# Side-chain swaps in a nanobody modelled against RelE

The target was the bacterial addiction module toxin RelE.

Target sequence: MKYKILFHPQAAREVEKLDNRVKLLVFKQIKKLSLTPGLGHELGNKQGFDLSGYRKIYADKKKLRIIYKFADETIFVQIIAVGKRESMEVYKKAAKRRE

Starting nanobody, numbered sequentially along the chain: EVQLVESGGGVVQPGGSLRLSCAASGFSISLGNLYWYRQAAGIERELIASIDIFGDADYVDSVKGRFTISRDNSENTMYLQMNSLRAEDTGLYYCAAEINKGGRPVLYWGQGTLVTVSS

A model of the two together, with the target as the first chain:
Amino acid sequence: MKYKILFHPQAAREVEKLDNRVKLLVFKQIKKLSLTPGLGHELGNKQGFDLSGYRKIYADKKKLRIIYKFADETIFVQIIAVGKRESMEVYKKAAKRRE
Amino acid sequence: EVQLVESGGGVVQPGGSLRLSCAASGFSISLGNLYWYRQAAGIERELIASIDIFGDADYVDSVKGRFTISRDNSENTMYLQMNSLRAEDTGLYYCAAEINKGGRPVLYWGQGTLVTVSS
């Protein structure tokens, strides 16, 4: 089963700012999610942010963290935030983008 | 604002070719799932081709081998190359994009461009 990929608008901007080599590595990891959306690590309350229902996966030799969610009912994966793994800002951004 | 504008439709003889364009604004086509639909008189609008964010294309059997979907990210434009056209290909051709709006997938449509295949 192949899931469609959708980007939160701010996540789209984060990806567009990456240089082409890094962007391709990010897309390679996102393609894995389209096939196996449960691949990433489940998140819960992280660093004071409630990210229950969200997951993370890494890209670019674990330099980048991709925060996403998926639902079997809709058969799509939503990319919520992309940011540096060394920074907690990606969790804060993802929490602000929750709907 | 998200907009899709089709162009390139016209009148062509059977066996001929046309290239349709779908110019997008308000989003990057590299990050959207893109589609071509067609609608013949008296028939429901049907999906005929798709291209995903990875560049993987898919086609319905009736156009496979004759039609090619593609995109040019630098022009923010999707294309449909239609070869070996047949009378049954006559119809209104729409492009569509599936985009995240407010946390939900939303399908946006162009206005359509008419393709007439007649001898």
């Amino acid at each position: 089963m192949k899931y469609k990929i959708l980007f939160h608008p701010q996540a789209a901007r984060e990806v567009e700012k990456l240089d082409n080599r890094v962007k391709l590595l990010v897309f390679k990891q996102i393609k894995k999610l389209s096939l196996t959306p449960g691949l990433g690590h489940e998140l819960g309350n992280k660093q004071g942010f409630d990210l229950s229902g969200y997951r993370k996966i890494y890209a670019d030799k674990k330099k980048l963290r991709i925060i996403y969610k998926f639902a079997d009912e809709t058969i799509f994966v939503q990319i919520i935030a992309v940011g540096k793994r060394e920074s907690m800002e990606v969790y804060k951004k993802a929490a602000k983008r929750r709907e | 604002e998200v907009q899709l504008v089709e162009s390139g439709g016209g009148v062509v003889q059977p066996g001929g070719s046309l290239r349709l364009s779908c110019a997008a604004s308000g989003f990057s086509i590299s990050l959207g799932n893109l589609y071509w639909y067609r609608q013949a008189a008296g028939i429901e609008r049907e999906l005929i081709a798709s291209i995903d964010i990875f560049g993987d294309a898919d086609y319905v059997d009736s156009v496979k081998g004759r039609f090619t979907i593609s995109r040019d990210n630098s022009e923010n434009t999707m294309y449909l190359q239609m070869n070996s056209l047949r009378a049954e290909d006559t119809g209104l051709y729409y492009c569509a994009a599936e985009i995240n709006k407010g946390g939900r997938p939303v399908l946006y449509w162009g206005q359509g461009t008419l393709v007439t295949v007649s001898s």

All structures and binding effects described here were computed, not measured.

## 1. S30→A + G102→D

In the starting nanobody, S30 in CDR1 grazed target E16 and F27, and G102 in CDR3 grazed target E99. Predicted binding was essentially unchanged, so the starting design remained the current lead. A30 brushed only target F27, and D102 stayed at the fringe of E99. Such marginal contacts probably contributed little.

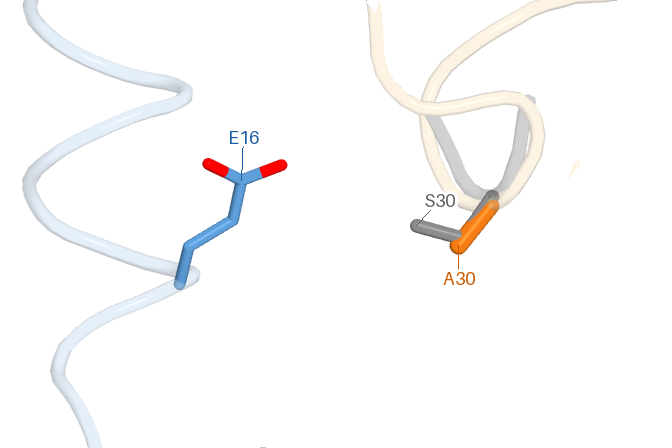
The S30→A swap beside target E16, with the old side chain gray, the new one orange and the target residue blue. In every panel, a dashed line is a polar contact in that particular model; the discussion ignores those that don't recur across predictions.

## 2. D52→N + P105→T

Binder D52 in CDR2 formed a salt bridge with target K2, while P105 in CDR3 rested on target L6 and F76. Predicted affinity fell, and the candidate was dropped. T105 kept proline's partners, but N52 had no lasting contact. The binder also lost the D56 salt bridge to target K31 and the G103 backbone hydrogen bond to target Q78. Removing a negative charge beside lysines was a plausible cause, though neither swap was tested alone.

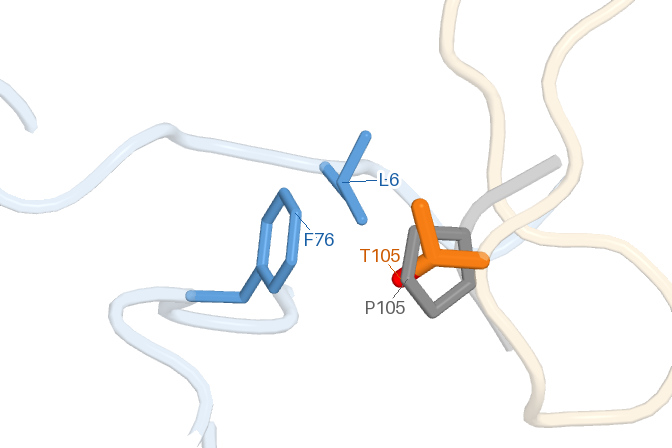
The P105→T swap with target L6 and F76.

## 3. G102→R

Binder G102 made only glancing contact with target E99. Arginine left predicted affinity about level and was not adopted. Despite their opposite charges, R102 merely skimmed E99, suggesting that this position was poorly placed for a salt bridge.

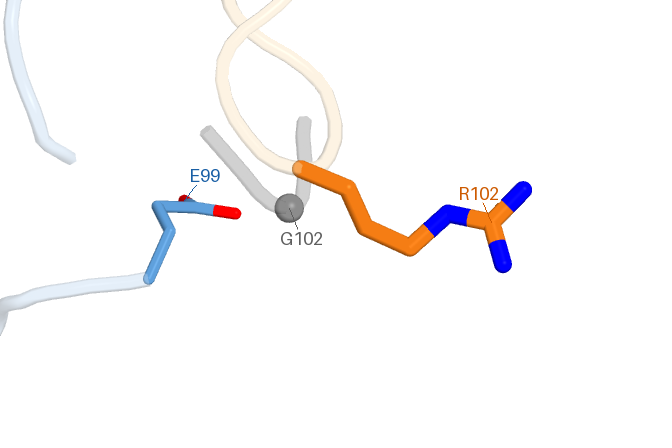
The G102→R swap near target E99.

## 4. N33→Q + N100→R

Binder N33 in CDR1 hydrogen-bonded to the backbone of target I5, and N100 in CDR3 lay against target F7. This candidate was predicted to bind more tightly and became the current lead.

Q33 traded the hydrogen bond for packing against target K4. R100 contacted target F7, H8 and Q78, hydrogen-bonded to Q78 and formed a salt bridge with E99, which also bonded to the binder's G103 backbone. Arginine's reach may have outweighed its proximity to the target's like-charged K69, but the gain belonged to the pair.

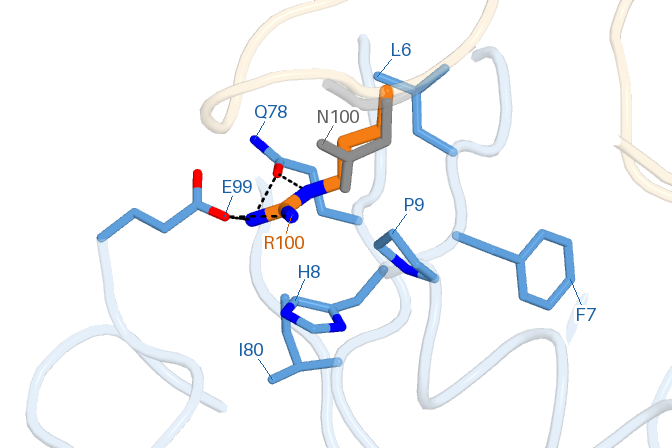
The N100→R swap among target residues including F7, H8, Q78 and E99.

## 5. L31→K + Q33→D

In CDR1, binder L31 nestled among target F7, A12, E16 and F27, while Q33 leaned on target K4. The predicted loss was large, and both swaps were discarded. The complex could not be modelled reliably, leaving the new contacts unknown. A charge in leucine's largely hydrophobic site may have been costly, although D33 could also have contributed.

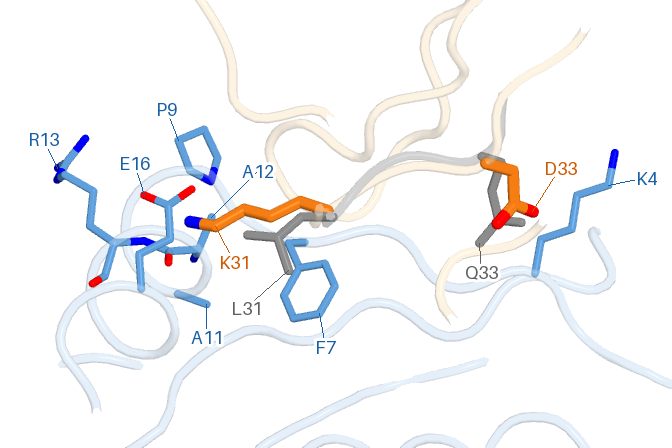
The L31→K + Q33→D swaps, overlaid on the earlier pose, with target residues including K4, F7, A12 and E16.

## 6. G32→L + L107→Y

Neither binder G32 in CDR1 nor L107 in CDR3 touched the target consistently. Predicted binding was stronger, and both swaps joined the current lead.

The new residues also lacked steady contacts, but the interface shifted. The binder's G26 and S28 backbones gained hydrogen bonds to target R13 and E16, respectively, and binder F27 settled against target P9. Binder R100 lost its packing with target F7 and H8 and a hydrogen bond to Q78. The swaps probably acted indirectly, through loop shape or docking angle.

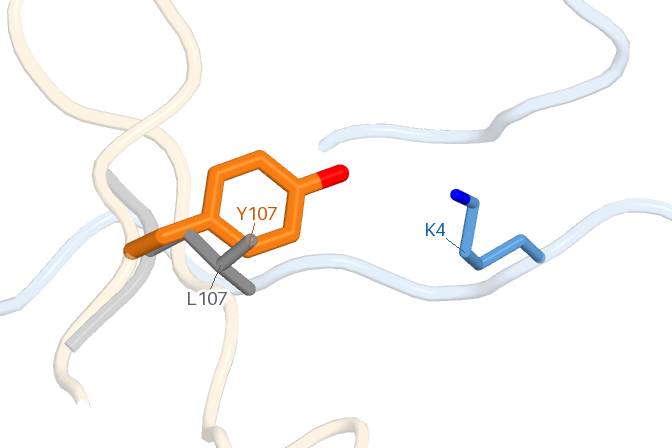
The L107→Y swap with target K4, the earlier binder overlaid on the new pose.

## 7. I53→F

Binder I53 in CDR2 sat against target I5, F7 and F27. Predicted affinity fell sharply, so isoleucine stayed. F53 kept those partners and added target I30, but the recently gained CDR1 contacts with target P9, R13 and E16 disappeared. Accommodating the larger ring may have tilted the binder away from them.

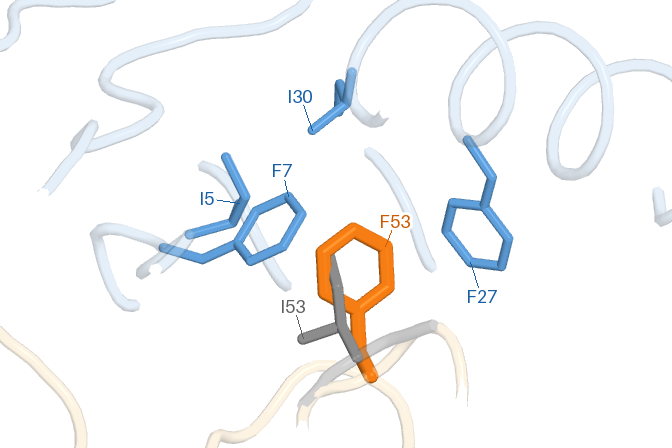
The I53→F swap with target I5, F7, F27 and I30.

## 8. S28→G + D56→N

Binder S28 in CDR1 met target E16 through packing and a backbone hydrogen bond, and D56 in CDR2 formed salt bridges with target K2 and K31. The candidate was predicted to bind more weakly and was set aside. G28 made no stable contact, and N56 only brushed K2. A more flexible loop, the missing charge or both could have been responsible.

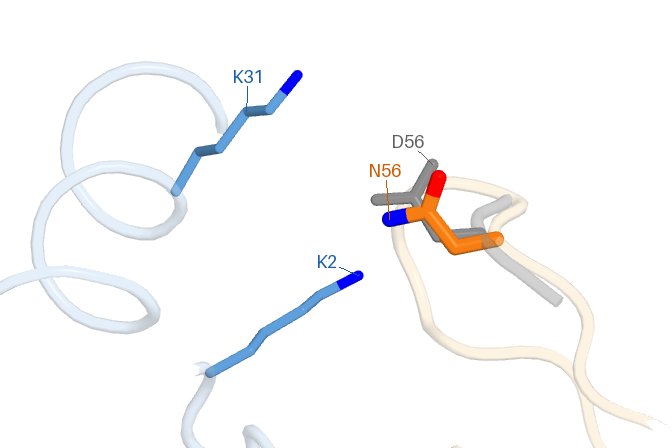
The D56→N swap with target K2 and K31.

## 9. E98→R + R100→Y

In CDR3, binder E98 formed a salt bridge with target K4 and touched L6. Binder R100 lay across target L6, F76 and Q78, its backbone hydrogen-bonded to F7 and Q78. Predicted affinity hardly moved, and the current lead stood.

R98 packed against target L6 and F76, and Y100 against L6, H8, Q78 and I80, retaining the F7 bond. Binder P105 regained target L6 and F76. This packing may have offset the loss of polar links, including those from binder E98 and Y35 to target K4, G26 to R13, and D56 to K31.

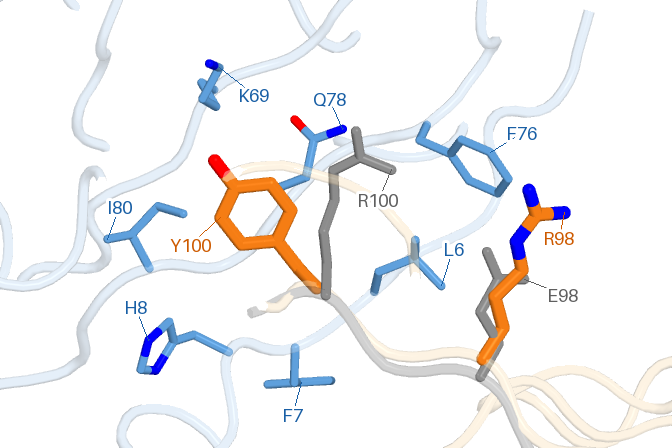
The E98→R + R100→Y swaps with target residues including L6, H8, F76, Q78 and I80.

## 10. L31→I + Q33→I

Binder L31 contacted target F7, A12, V15, E16 and F27, and Q33 rested on target K4. Predicted binding was much weaker, and neither swap was kept. I33 added target L6, but I31 no longer reached V15 or E16, and binder D56 lost its salt bridge to target K31. Isoleucine branches closer to the backbone than leucine and perhaps fitted position 31 less well, though its effect was not isolated.

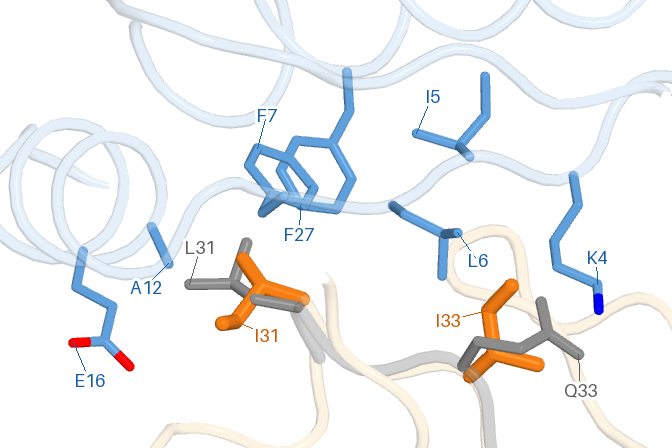
The L31→I + Q33→I swaps with target residues including K4, L6, F7, A12 and F27.

## 11. R100→W

Binder R100 covered target L6, F76 and Q78, with backbone hydrogen bonds to F7 and Q78. Tryptophan brought no clear predicted gain or loss and was not retained. W100 preserved the packing and the F7 bond, suggesting that positive charge was dispensable here. Binder P105 gained target F76, while G26 and L31 lost target R13 and V15, respectively.

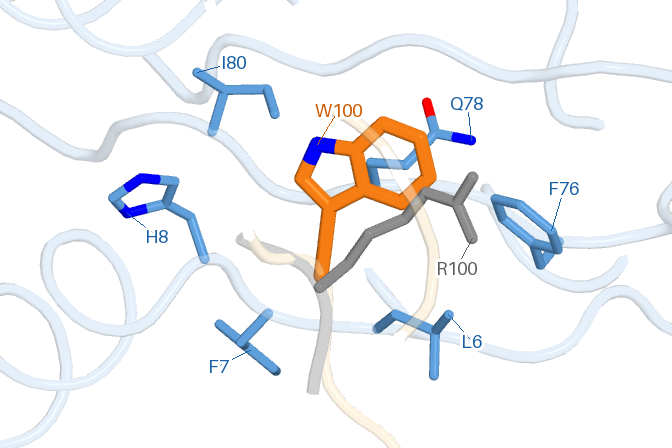
The R100→W swap with target residues including L6, F7, F76 and Q78.

## 12. S30→T + G102→L

Binder S30 lightly touched target F27, and G102 skirted target H8, R97 and E99. Predicted affinity was far lower, and the candidate was rejected. T30 grazed target E16 and F27, L102 grazed E99, and binder G26 lost its hydrogen bond to target R13. These modest changes did not explain so large a loss.

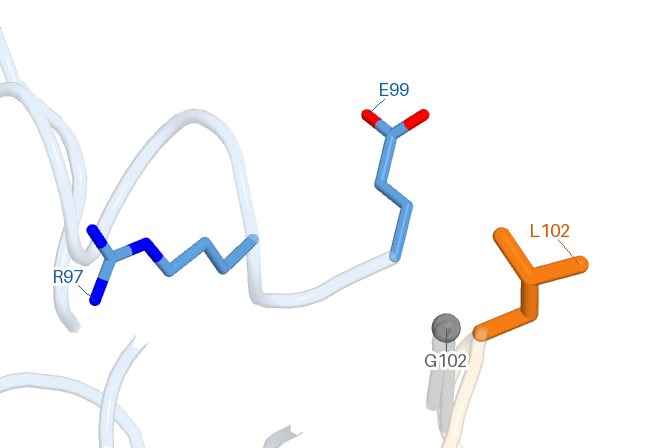
The G102→L swap near target R97 and E99.

## 13. F54→I + K101→F

Binder F54 in CDR2 pressed against target I5, F27, I30 and K31, and K101 in CDR3 against target P9. A large predicted loss left the current lead in place. No dependable pose emerged from which to read contacts. Removing a ring from a mostly hydrophobic patch was a possible cause, but F101 could not be excluded.

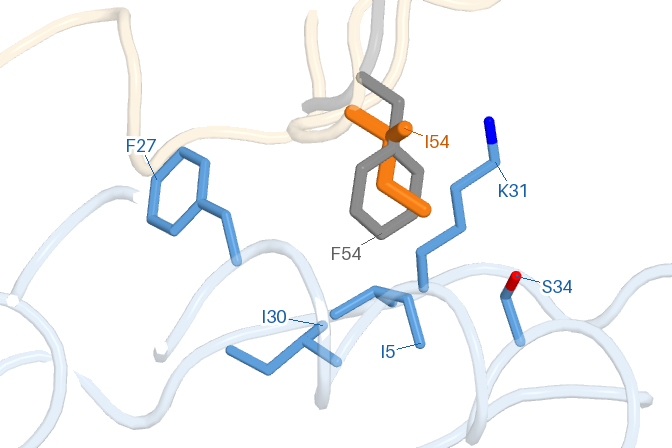
The F54→I swap with target I5, F27, I30, K31 and S34.

## 14. R100→V

Binder R100 still spanned target L6, F76 and Q78, with its backbone bonded to F7 and Q78. With valine, predicted affinity rose, making this candidate the current lead.

V100 kept the L6 and Q78 packing and the backbone pairing with F7. Binder G103 recovered its backbone hydrogen bond to target Q78, and P105 returned to L6 and F76, although binder G26 lost target R13. Compared with arginine, tyrosine or tryptophan, compact valine may have left more room for the rest of CDR3 to settle.

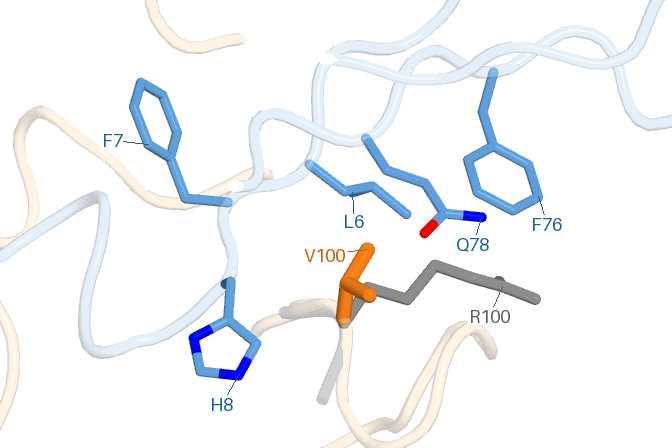
The R100→V swap with target L6, F7, H8, F76 and Q78.

## 15. Q33→Y

Binder Q33 now lay against target K4 and L6. Predicted binding was weaker with tyrosine, so glutamine remained. Y33 touched K4 alone, perhaps because its rigid ring could not follow the surface as glutamine did.

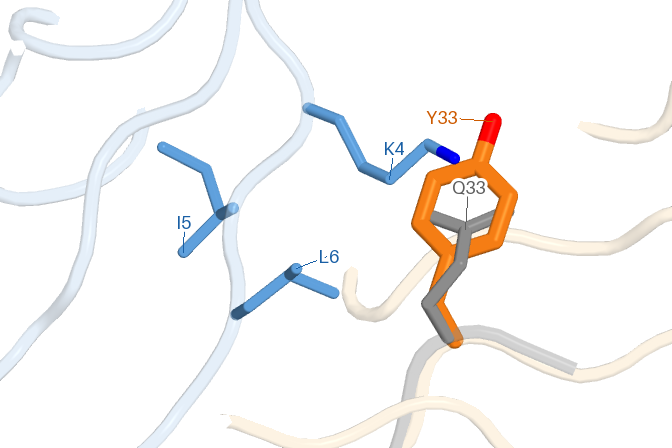
The Q33→Y swap with target K4, I5 and L6.

## 16. I53→L + F54→E

Binder I53 touched target I5, and F54 covered target I5, I30 and K31. The pair lowered predicted affinity and was not carried forward. L53 reached target I5 and F7. E54 formed salt bridges with target K2 and K31 and still packed against K31, but left I5 and I30. The ion pairs may not have repaid the lost hydrophobic packing, although L53 could have played a part.

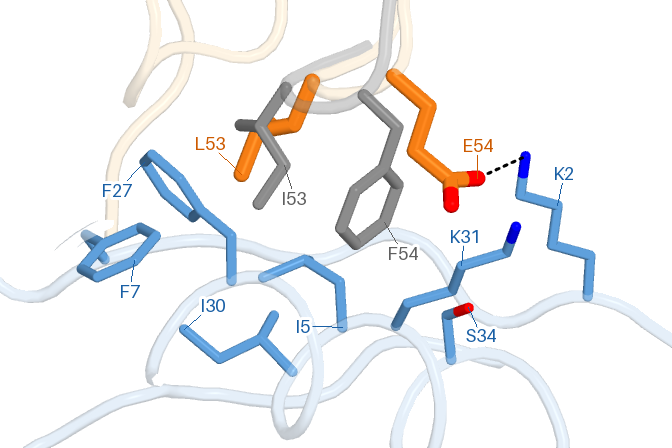
The I53→L + F54→E swaps with target residues including K2, I5, F7, I30 and K31.

## Final design and predicted preferences of RelE

Candidate 14 was best overall, carrying G32→L + N33→Q + N100→V + L107→Y relative to the start. Its predicted affinity was far higher than the starting nanobody's, and its interface was modelled with confidence.

Final sequence: EVQLVESGGGVVQPGGSLRLSCAASGFSISLLQLYWYRQAAGIERELIASIDIFGDADYVDSVKGRFTISRDNSENTMYLQMNSLRAEDTGLYYCAAEIVKGGRPVYYWGQGTLVTVSS

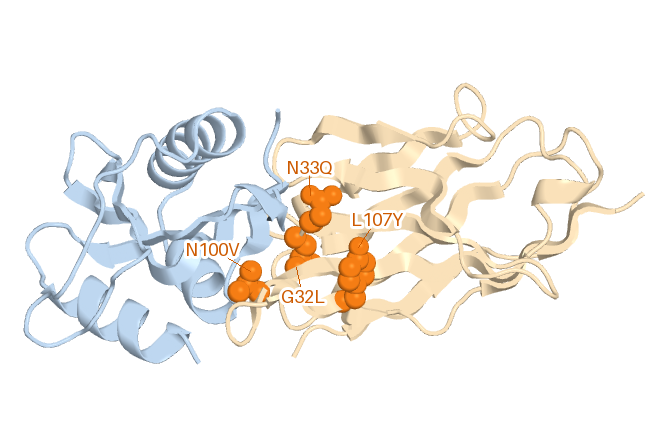
The final complex, with RelE pale blue, the nanobody pale orange and side chains that differ from the start as orange spheres.

The predictions favored hydrophobic packing along the target's K4–F7 strand and nearby helices, supplied by binder L31, I53, F54 and P105. At binder position 100, they preferred a compact nonpolar side chain, with the backbone paired to target F7. Flexible Q33 suited target K4 and L6, while binder L32 and Y107 helped as a pair without steady contact.

Polar contacts surrounded this core. Acidic binder residues D52 and D56 faced target K2, and the S28 and G103 backbones bonded to target E16 and Q78. Binder Y35 and E98 engaged target K4, although those links appeared replaceable.

The predictions argued most directly against aromatic rings at binder positions 33 and 53. With the uncertainty of paired swaps, they also disfavored replacing L31 or F54, neutralizing D52 or D56, and combining T30 with L102.